Designing a minibinder against an AMMECR1 domain-containing protein

The target is an AMMECR1 domain-containing protein from Tremellomycetes, or possibly one domain of it: MTPSTDSESQCTSLHAIYCFDVLVAHHGKRQPMPPPFDNADVSFALFVTWDTTSRLRSDNKPSLRGCIGTFSPYPLSKGLKEYALIAALQDHRFSPIKKSEMSSLICGVSLLTPFIPISDPLDWTPGIHGIHITFPDPSSSNSSSHSTPHPTSPNESTHEKPHRHRRTLSATYLPEVCLDQGWTREECILSAIQKAGCRGRVRVGDDVWNSLQVQVYESVKAKCTWDEYVKYVEARNS

The starting design is a minibinder of 77 residues: MEETREIDVTVDGETKVRARVEPIRDEDGRILERITLFDENGRAVARFNAPPDQTEEKIKLAVNLFGLLFFKDFFRR

Computed backbone of the complex, before any changes:
Amino acid sequence: MTPSTDSESQCTSLHAIYCFDVLVAHHGKRQPMPPPFDNADVSFALFVTWDTTSRLRSDNKPSLRGCIGTFSPYPLSKGLKEYALIAALQDHRFSPIKKSEMSSLICGVSLLTPFIPISDPLDWTPGIHGIHITFPDPSSSNSSSHSTPHPTSPNESTHEKPHRHRRTLSATYLPEVCLDQGWTREECILSAIQKAGCRGRVRVGDDVWNSLQVQVYESVKAKCTWDEYVKYVEARNS
Amino acid sequence: MEETREIDVTVDGETKVRARVEPIRDEDGRILERITLFDENGRAVARFNAPPDQTEEKIKLAVNLFGLLFFKDFFRR
């Protein structure tokens, strides 16, 4: 009964099994099973994905059948119940998933933990944490462009625009990116600064670096095939 | 309830994404925005909900976090 705070245990096949049962119960006009996972009351931003094997992509992988999510955190019991149905029935890119399609489905669940600010830009673990950085655009503070932003103004003056310090640049990396690239945490942050659109060379300790606001989050995923769902339900019912 | 609007958002300093932002209310009465992203042909290629503040930041975040899931070919560089 004890909730887990371990990132690998926060999202398991049980979360996807629950989403499957929500959809099955909907078609069967019954209530879904109780959530079979320990963190049902913990809130996350979440996405539910339905893929299908009834039509494969050119690389022979299942094709997308529906995917809807939310950045507004909800307790998992409520959020997964709601978004499993929305993704299956109300993703207007696709027709609603019919009962006859269930055996070809794969359910995926993606959870994002809240974005937490960190005071040290390097206080995170590659492969576990994704990063989101924001900082003032240094080119805005240096801008003295004469590209005629006010061609009708008799003001004439070469005054800089008053909003040069308000533009914010941002970039995000998923947890796996830093590891996949073989970057140190410093290299990852410096890369994110460039990804955000800062074109000048930046070094640790520069004004851009010292203006960073860095947030960390975790993205954890799990999935479940129809056959895995059926096996779980049959074992449960004996 | 505010009206549905369409906006252009610049992502990663270069790429413009067109979005439809539709105010909605969840079953707890929270005001959210349903955000639909469109490709260059006007086809909807992603949809998600978000709180109504910092809408452009959340669009940028969605493109960066989930672009491979929603816009693999559209945002590939």
């Amino acid at each position: 009964m004890t909730p887990s705070t371990d990132s690998e245990s926060q999202c398991t096949s049980l979360h996807a099994i629950y989403c499957f049962d929500v959809l099955v119960a909907h078609h069967g006009k019954r209530q879904p099973m109780p959530p079979p996972f320990d963190n049902a009351d913990v809130s996350f931003a979440l996405f539910v994905t339905w893929d299908t094997t009834s039509r494969l992509r050119s690389d022979n992988k299942p094709s997308l059948r529906g995917c809807i999510g939310t950045f507004s955190p909800y307790p998992l019991s409520k959020g997964l119940k709601e978004y499993a149905l929305i993704a299956a029935l109300q993703d207007h890119r696709f027709s609603p998933i019919k009962k006859s399609e269930m055996s070809s489905l794969i359910c995926g669940v993606s959870l994002l933990t809240p974005f937490i600010p960190i005071s040290d830009p390097l206080d995170w673990t590659p492969g576990i944490h994704g990063i989101h950085i924001t900082f003032p655009d240094p080119s805005s503070s240096n801008s003295s462009s004469h590209s005629t932003p006010h061609p009708t103004s008799p003001n004439e003056s070469t005054h800089e625009k008053p909003h040069r310090h308000r533009r914010t640049l941002s970039a995000t990396y998923l947890p796996e990116v830093c590891l996949d690239q073989g970057w140190t945490r410093e290299e990852c942050i410096l890369s994110a600064i460039q990804k955000a659109g800062c074109r000048g060379r930046v070094r640790v300790g520069d004004d851009v670096w010292n203006s960073l606001q860095v947030q960390v989050y975790e993205s954890v995923k799990a999935k479940c095939t129809w056959d895995e769902y059926v096996k779980y339900v049959e074992a449960r019912n004996s | 309830m505010e009206e549905t609007r369409e906006i252009d958002v610049t992502v990663d300093g270069e790429t413009k994404v067109r979005a439809r932002v539709e105010p909605i209310r969840d079953e707890d009465g929270r005001i959210l925005e349903r955000i639909t992203l469109f490709d260059e042909n006007g086809r909807a290629v992603a949809r998600f909900n978000a709180p109504p503040d910092q809408t452009e930041e959340k669009i940028k975040l969605a493109v960066n976090l989930f672009g491979l899931l929603f816009f693999k070919d559209f945002f590939r560089r």

The site centers on a target strand running from C67 to T70. Binder strand 4 lies along it, with N49 making backbone hydrogen bonds to target G69 and F71. Beside this pairing, binder F48 and helix 1 cover a largely hydrophobic patch that includes target F47, F71, F115 and L174, with K195 at its rim. On another side, binder residues 26 to 30 face target Y74, K78 and E82. Every structure and binding effect here comes from computation rather than experiment.

The first variant is E27M, and its predicted effect is strongly positive. The original loop glutamate sits near target E82, putting like charges together. Methionine instead lies against target Y74, K78 and E82, so it probably both relieves repulsion and adds packing. The pose also shifts, bringing binder L32 onto target S72 and binder K58 onto target F71, while binder L65 and F66 lose some contacts. The substitution is kept.

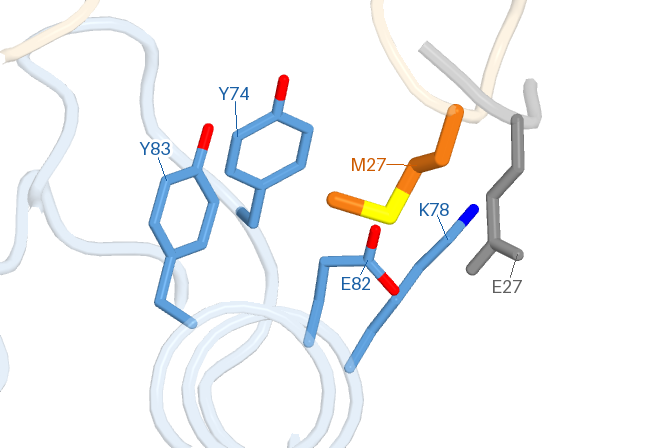
E27M near target Y74, K78, E82 and Y83, with the old side chain gray, the new one orange and target residues blue. In every panel, a dashed line is a polar contact in that particular model; the text counts only contacts that most of the models share.

R30S is expected to hurt badly. The arginine, on strand 3, hydrogen bonds to target S72 and rests against Y74. Serine is probably too short to do the same, but the variant cannot be placed reliably on the target, so the cause is uncertain.

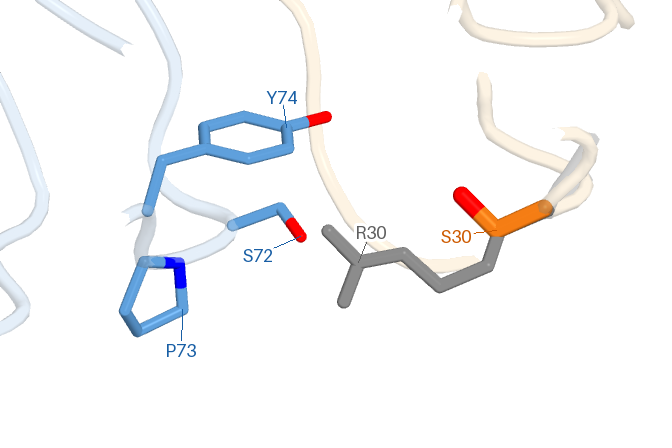
R30S laid onto the earlier design's pose, beside target S72, P73 and Y74.

For L61W, in helix 1, the predicted effect is strongly negative. Leucine sits among target F71, F115 and T172; tryptophan keeps these neighbors and also reaches H132 and Y217. Touching more of the target need not mean fitting better, and the rigid indole may be too bulky here.

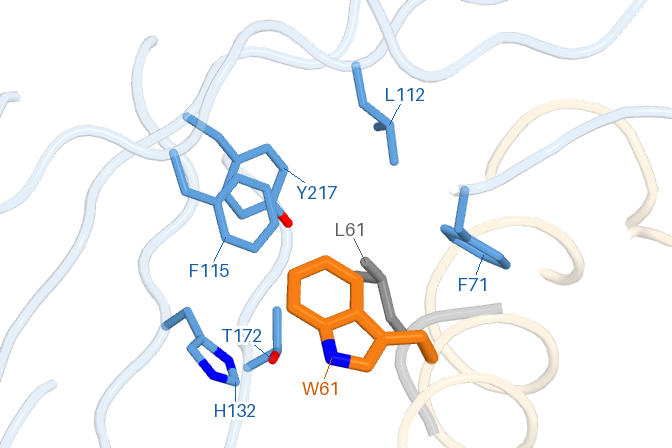
L61W among target F71, F115, H132, T172 and Y217.

R47I, on strand 4, is expected to help. Arginine leans on target I68 and hydrogen bonds to the backbone of Q90. Isoleucine gives up that bond but contacts both I68 and R93 of the target. A beta-branched side chain suits a strand, and removing a positive charge near R93 may also contribute. The best design so far now carries E27M + R47I.

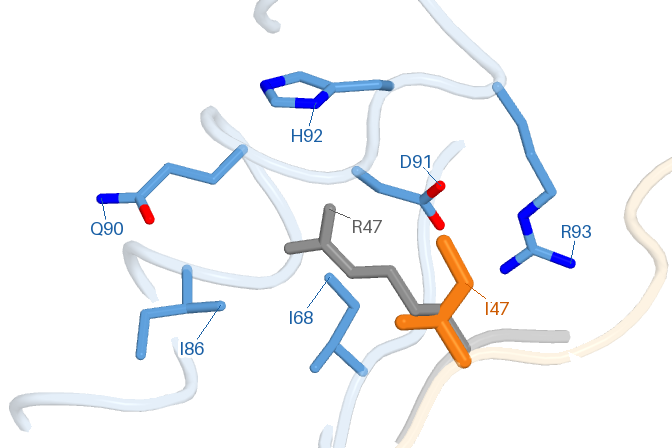
R47I with target I68, Q90, D91 and R93.

F66W leaves predicted binding about the same. Either ring at this helix 1 position meets target F47, and the larger one finds no new partner. Phenylalanine stays.

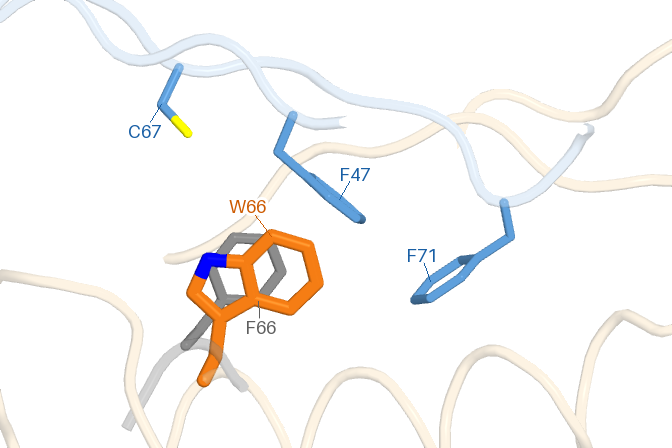
F66W beside target F47, C67 and F71.

The predicted effect of F48E is strongly negative. From strand 4, the phenylalanine nestles against target F47 and F71. With glutamate there is no trustworthy pose to inspect, but replacing aromatic packing with a charge in hydrophobic surroundings is a likely cause.

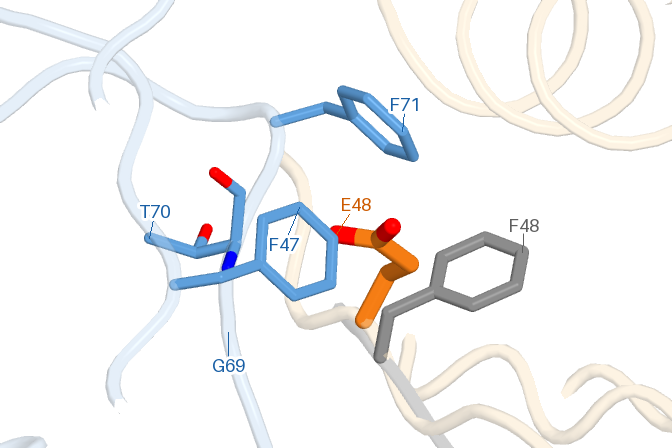
F48E laid onto the earlier design's pose, with target F47, G69, T70 and F71.

Together, L61F + N64K + F71Y are expected to hurt. In helix 1, binder N64 hydrogen bonds to target K195, whereas lysine sets one positive charge beside another. The new ring at 61 trades target F115 for L112, L174 and Y217, and binder L65 loses target L112. The binder's own residue 71, in a loop, has no stable contact in either form. Repulsion and bulk are both plausible causes, and this variant cannot separate them.

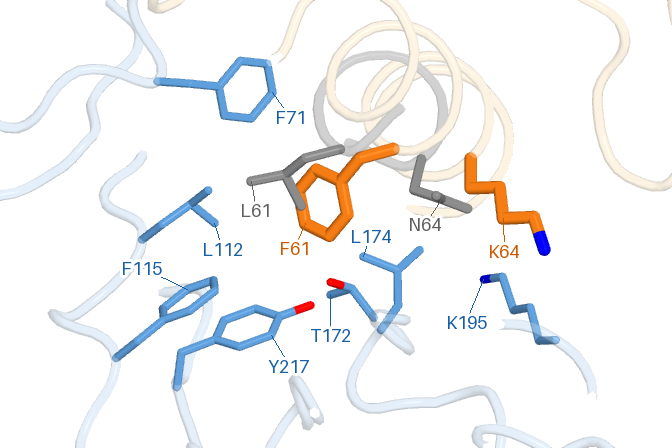
L61F + N64K with target F71, L112, F115, L174, K195 and Y217.

P51K + L61Y + A62F has a large negative predicted effect. The loop proline lies against target F71 and S72, while lysine only grazes S72. Tyrosine at 61 loses target T172, and phenylalanine at 62 extends to target F47 as well as F71. Binder R30 also leaves target Y74, and binder N64 loses its bond to target K195. The added rings may crowd the helix face, though losing the proline could matter as much.

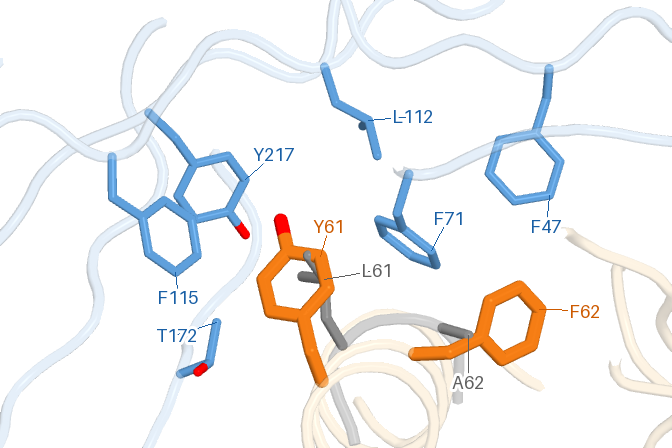
L61Y + A62F among target F47, F71, F115 and T172.

K58Y + N64E + L69T is expected to help. Where asparagine hydrogen bonds to target K195, glutamate forms a salt bridge with it, hydrogen bonds to the backbone of target L174 and lies along T172, Y173 and L174. Binder E57 also gains a hydrogen bond to target S170. Tyrosine at 58, in helix 1, keeps the contact with target F71, and loop residue 69 gives up a faint touch on target S110 and K221. The glutamate looks the likeliest contributor, although it is not tested alone. All three substitutions are carried forward.

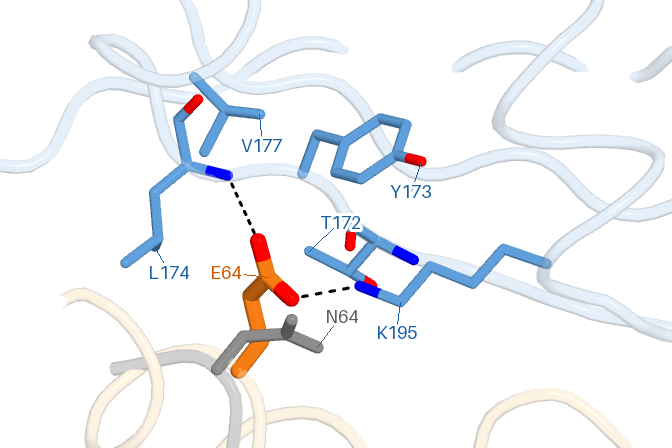
N64E with target T172, Y173, L174 and K195.

R30W is predicted to be roughly neutral. In the best design so far, the arginine only brushes target S72, P73 and Y74, and tryptophan makes no lasting contact. Arginine itself is therefore dispensable at this stage. The contrast with serine might reflect side-chain size or the intervening substitutions; the contacts do not settle it. R30 is retained.

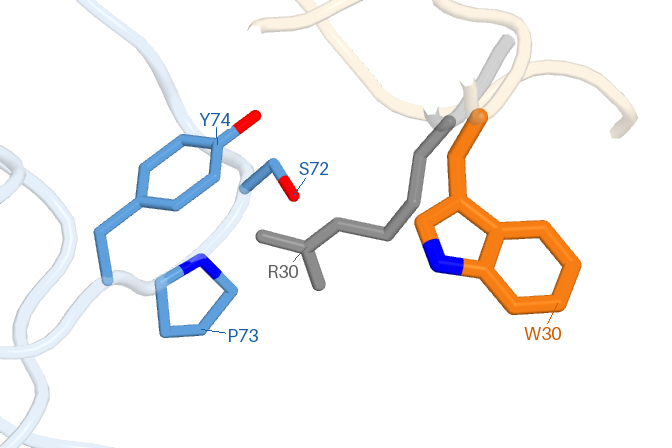
R30W near target S72, P73 and Y74.

With M27Y, little change in binding is expected. Tyrosine covers the same target residues as methionine and adds Y83. Around it, binder D26 moves from target Y74 to Y83, and binder D28 exchanges its salt bridge with target K78 for contacts with Y74. Either uncharged side chain seems to serve, and methionine stays.

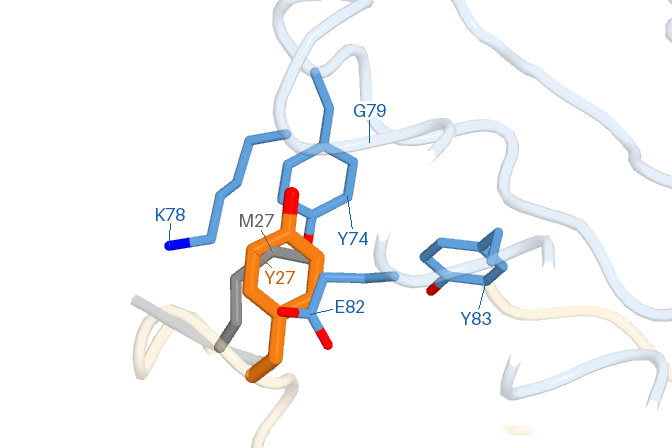
M27Y with target Y74, K78, E82 and Y83.

The predicted effect of L61M is negligible. Methionine keeps target F71 and F115 and swaps T172 for H132. A flexible chain of about leucine's size apparently fits where tryptophan does not, but it is not adopted.

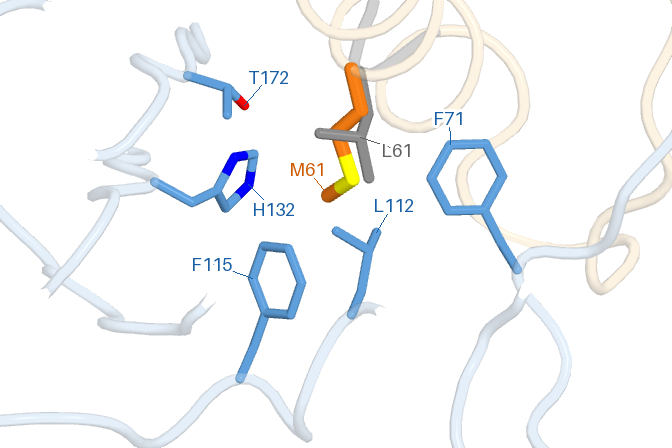
L61M among target F71, F115, H132 and T172.

D28E is expected neither to help nor to hurt. Both acids reach from the loop to form a salt bridge with target K78, so the extra length seems immaterial. Elsewhere, binder L65 regains target L112. Aspartate remains.

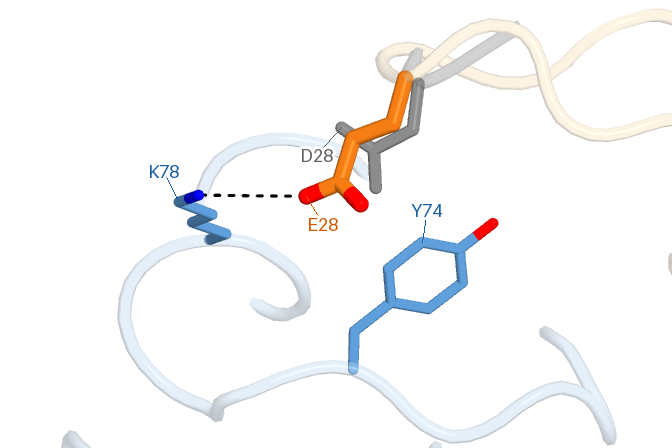
D28E beside target Y74 and K78.

For P51R + E64G + R77I, the predicted effect is negative. Arginine fails to replace the proline's packing against target F71 and S72. Glycine loses the salt bridge to target K195 and the bond to L174, and it generally destabilizes helices. The binder's terminal residue 77 has no persistent contact either way. Other contacts rearrange, including loss of the bond from binder E57 to target S170, but positions 51 and 64 are the natural suspects.

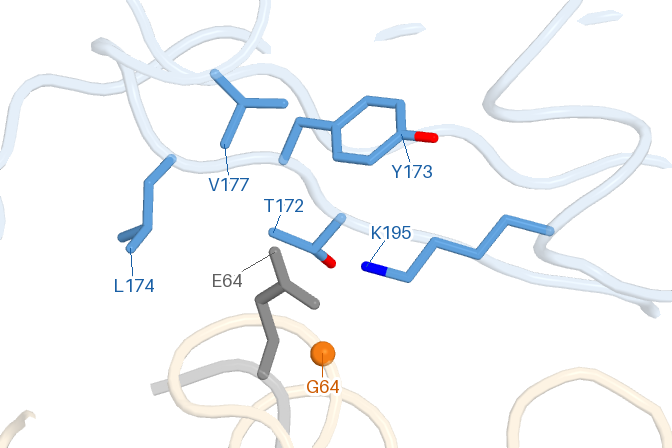
E64G with target T172, Y173, L174 and K195.

L32N + A50E + Y58K is expected to hurt. On strand 3, residue 32 leaves target S72 and just skims Y74, while lysine at 58 no longer holds target F71. Glutamate at 50, on strand 4, adds hydrogen bonds to target S72 and the F71 backbone. The pose shifts, bringing binder R34 to target Q90 and taking binder D26 off target Y74. The new polar bonds apparently do not repay the lost contacts.

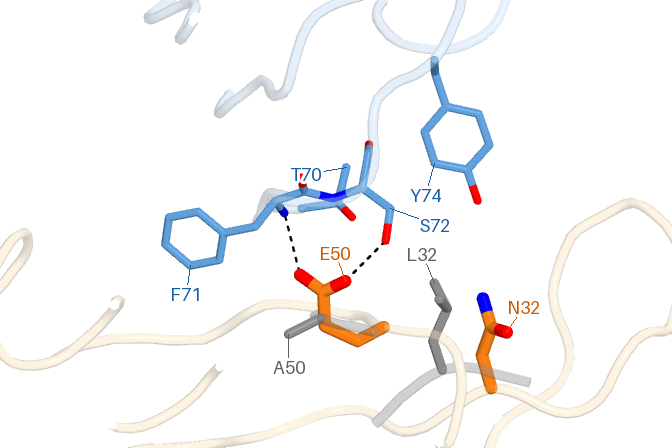
L32N + A50E near target T70, F71, S72 and Y74.

Y58A + E64Q + D73E has a negative predicted effect. Alanine still touches target F71, and loop residue 73 keeps its salt bridge with target R57. Glutamine contacts target T172 and bonds to its backbone, but loses Y173, L174 and K195. This supports a role for negative charge at 64, although the smaller residue 58 and a lost contact between binder A50 and target F71 may share the cost.

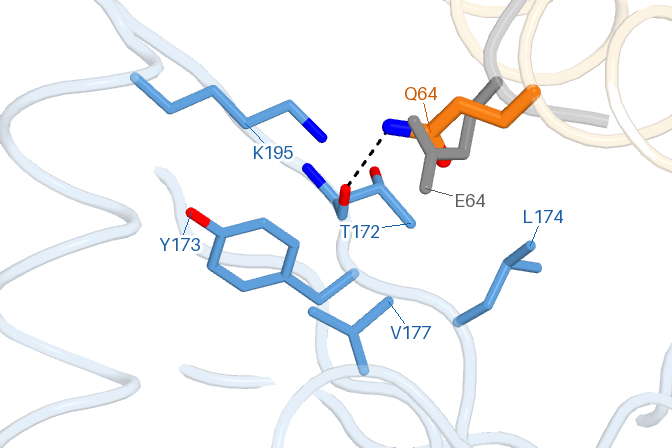
E64Q with target T172, Y173, L174 and K195.

G13L + A62E + F71L is expected to hurt considerably. Leucine at loop position 13 settles against target K195, which glycine scarcely reaches, and binder residue 71 still has no regular partner. Glutamate at 62 puts a charge against the ring of target F71. The pose shifts: binder L61 and L65 gain contacts, while D26, L32 and A50 lose theirs or part of them. Burying the charge is a plausible cause, though the loop may also need glycine's flexibility.

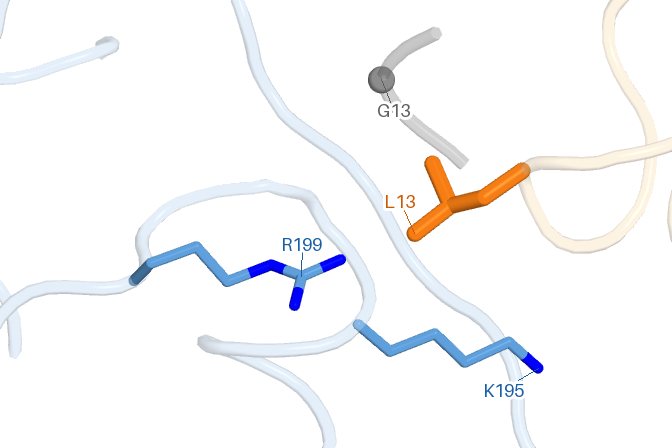
G13L near target K195 and R199, with the old binder laid onto the new pose.

The best design overall carries E27M + R47I + K58Y + N64E + L69T. Its interface is modelled with confidence, and its predicted binding is far better than that of the start.

Its sequence is: MEETREIDVTVDGETKVRARVEPIRDMDGRILERITLFDENGRAVAIFNAPPDQTEEYIKLAVELFGLTFFKDFFRR

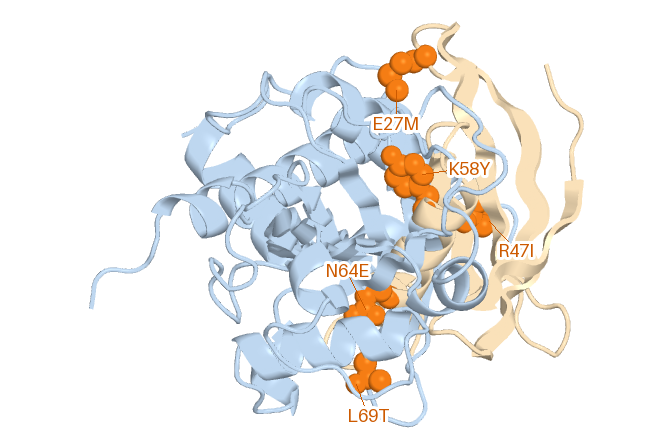
The whole final complex, with the target pale blue, the binder pale orange and side chains that differ from the start as orange spheres.

For this target, the predictions favor a binder that pairs with the target strand through N49 and surrounds target F71 with hydrophobic packing from F48, A50, P51, Y58, L61, A62 and L65. Within that core, they favor keeping the aromatic ring at 48, leucine or methionine at 61 and, less certainly, proline at 51 and alanine at 62. At the edges, they prefer isoleucine to arginine at binder position 47, beside target I68 and R93, and a sizeable uncharged residue such as methionine or tyrosine at 27, beside target Y74 and E82. Combined substitutions consistently point to glutamate at 64, facing target K195, while either acid at 28 serves opposite target K78. The things to avoid are an acid at 27 or 48, serine at 30 and tryptophan at 61, and probably also other rings at 61, bulk or charge at 62 and a positive charge at 64.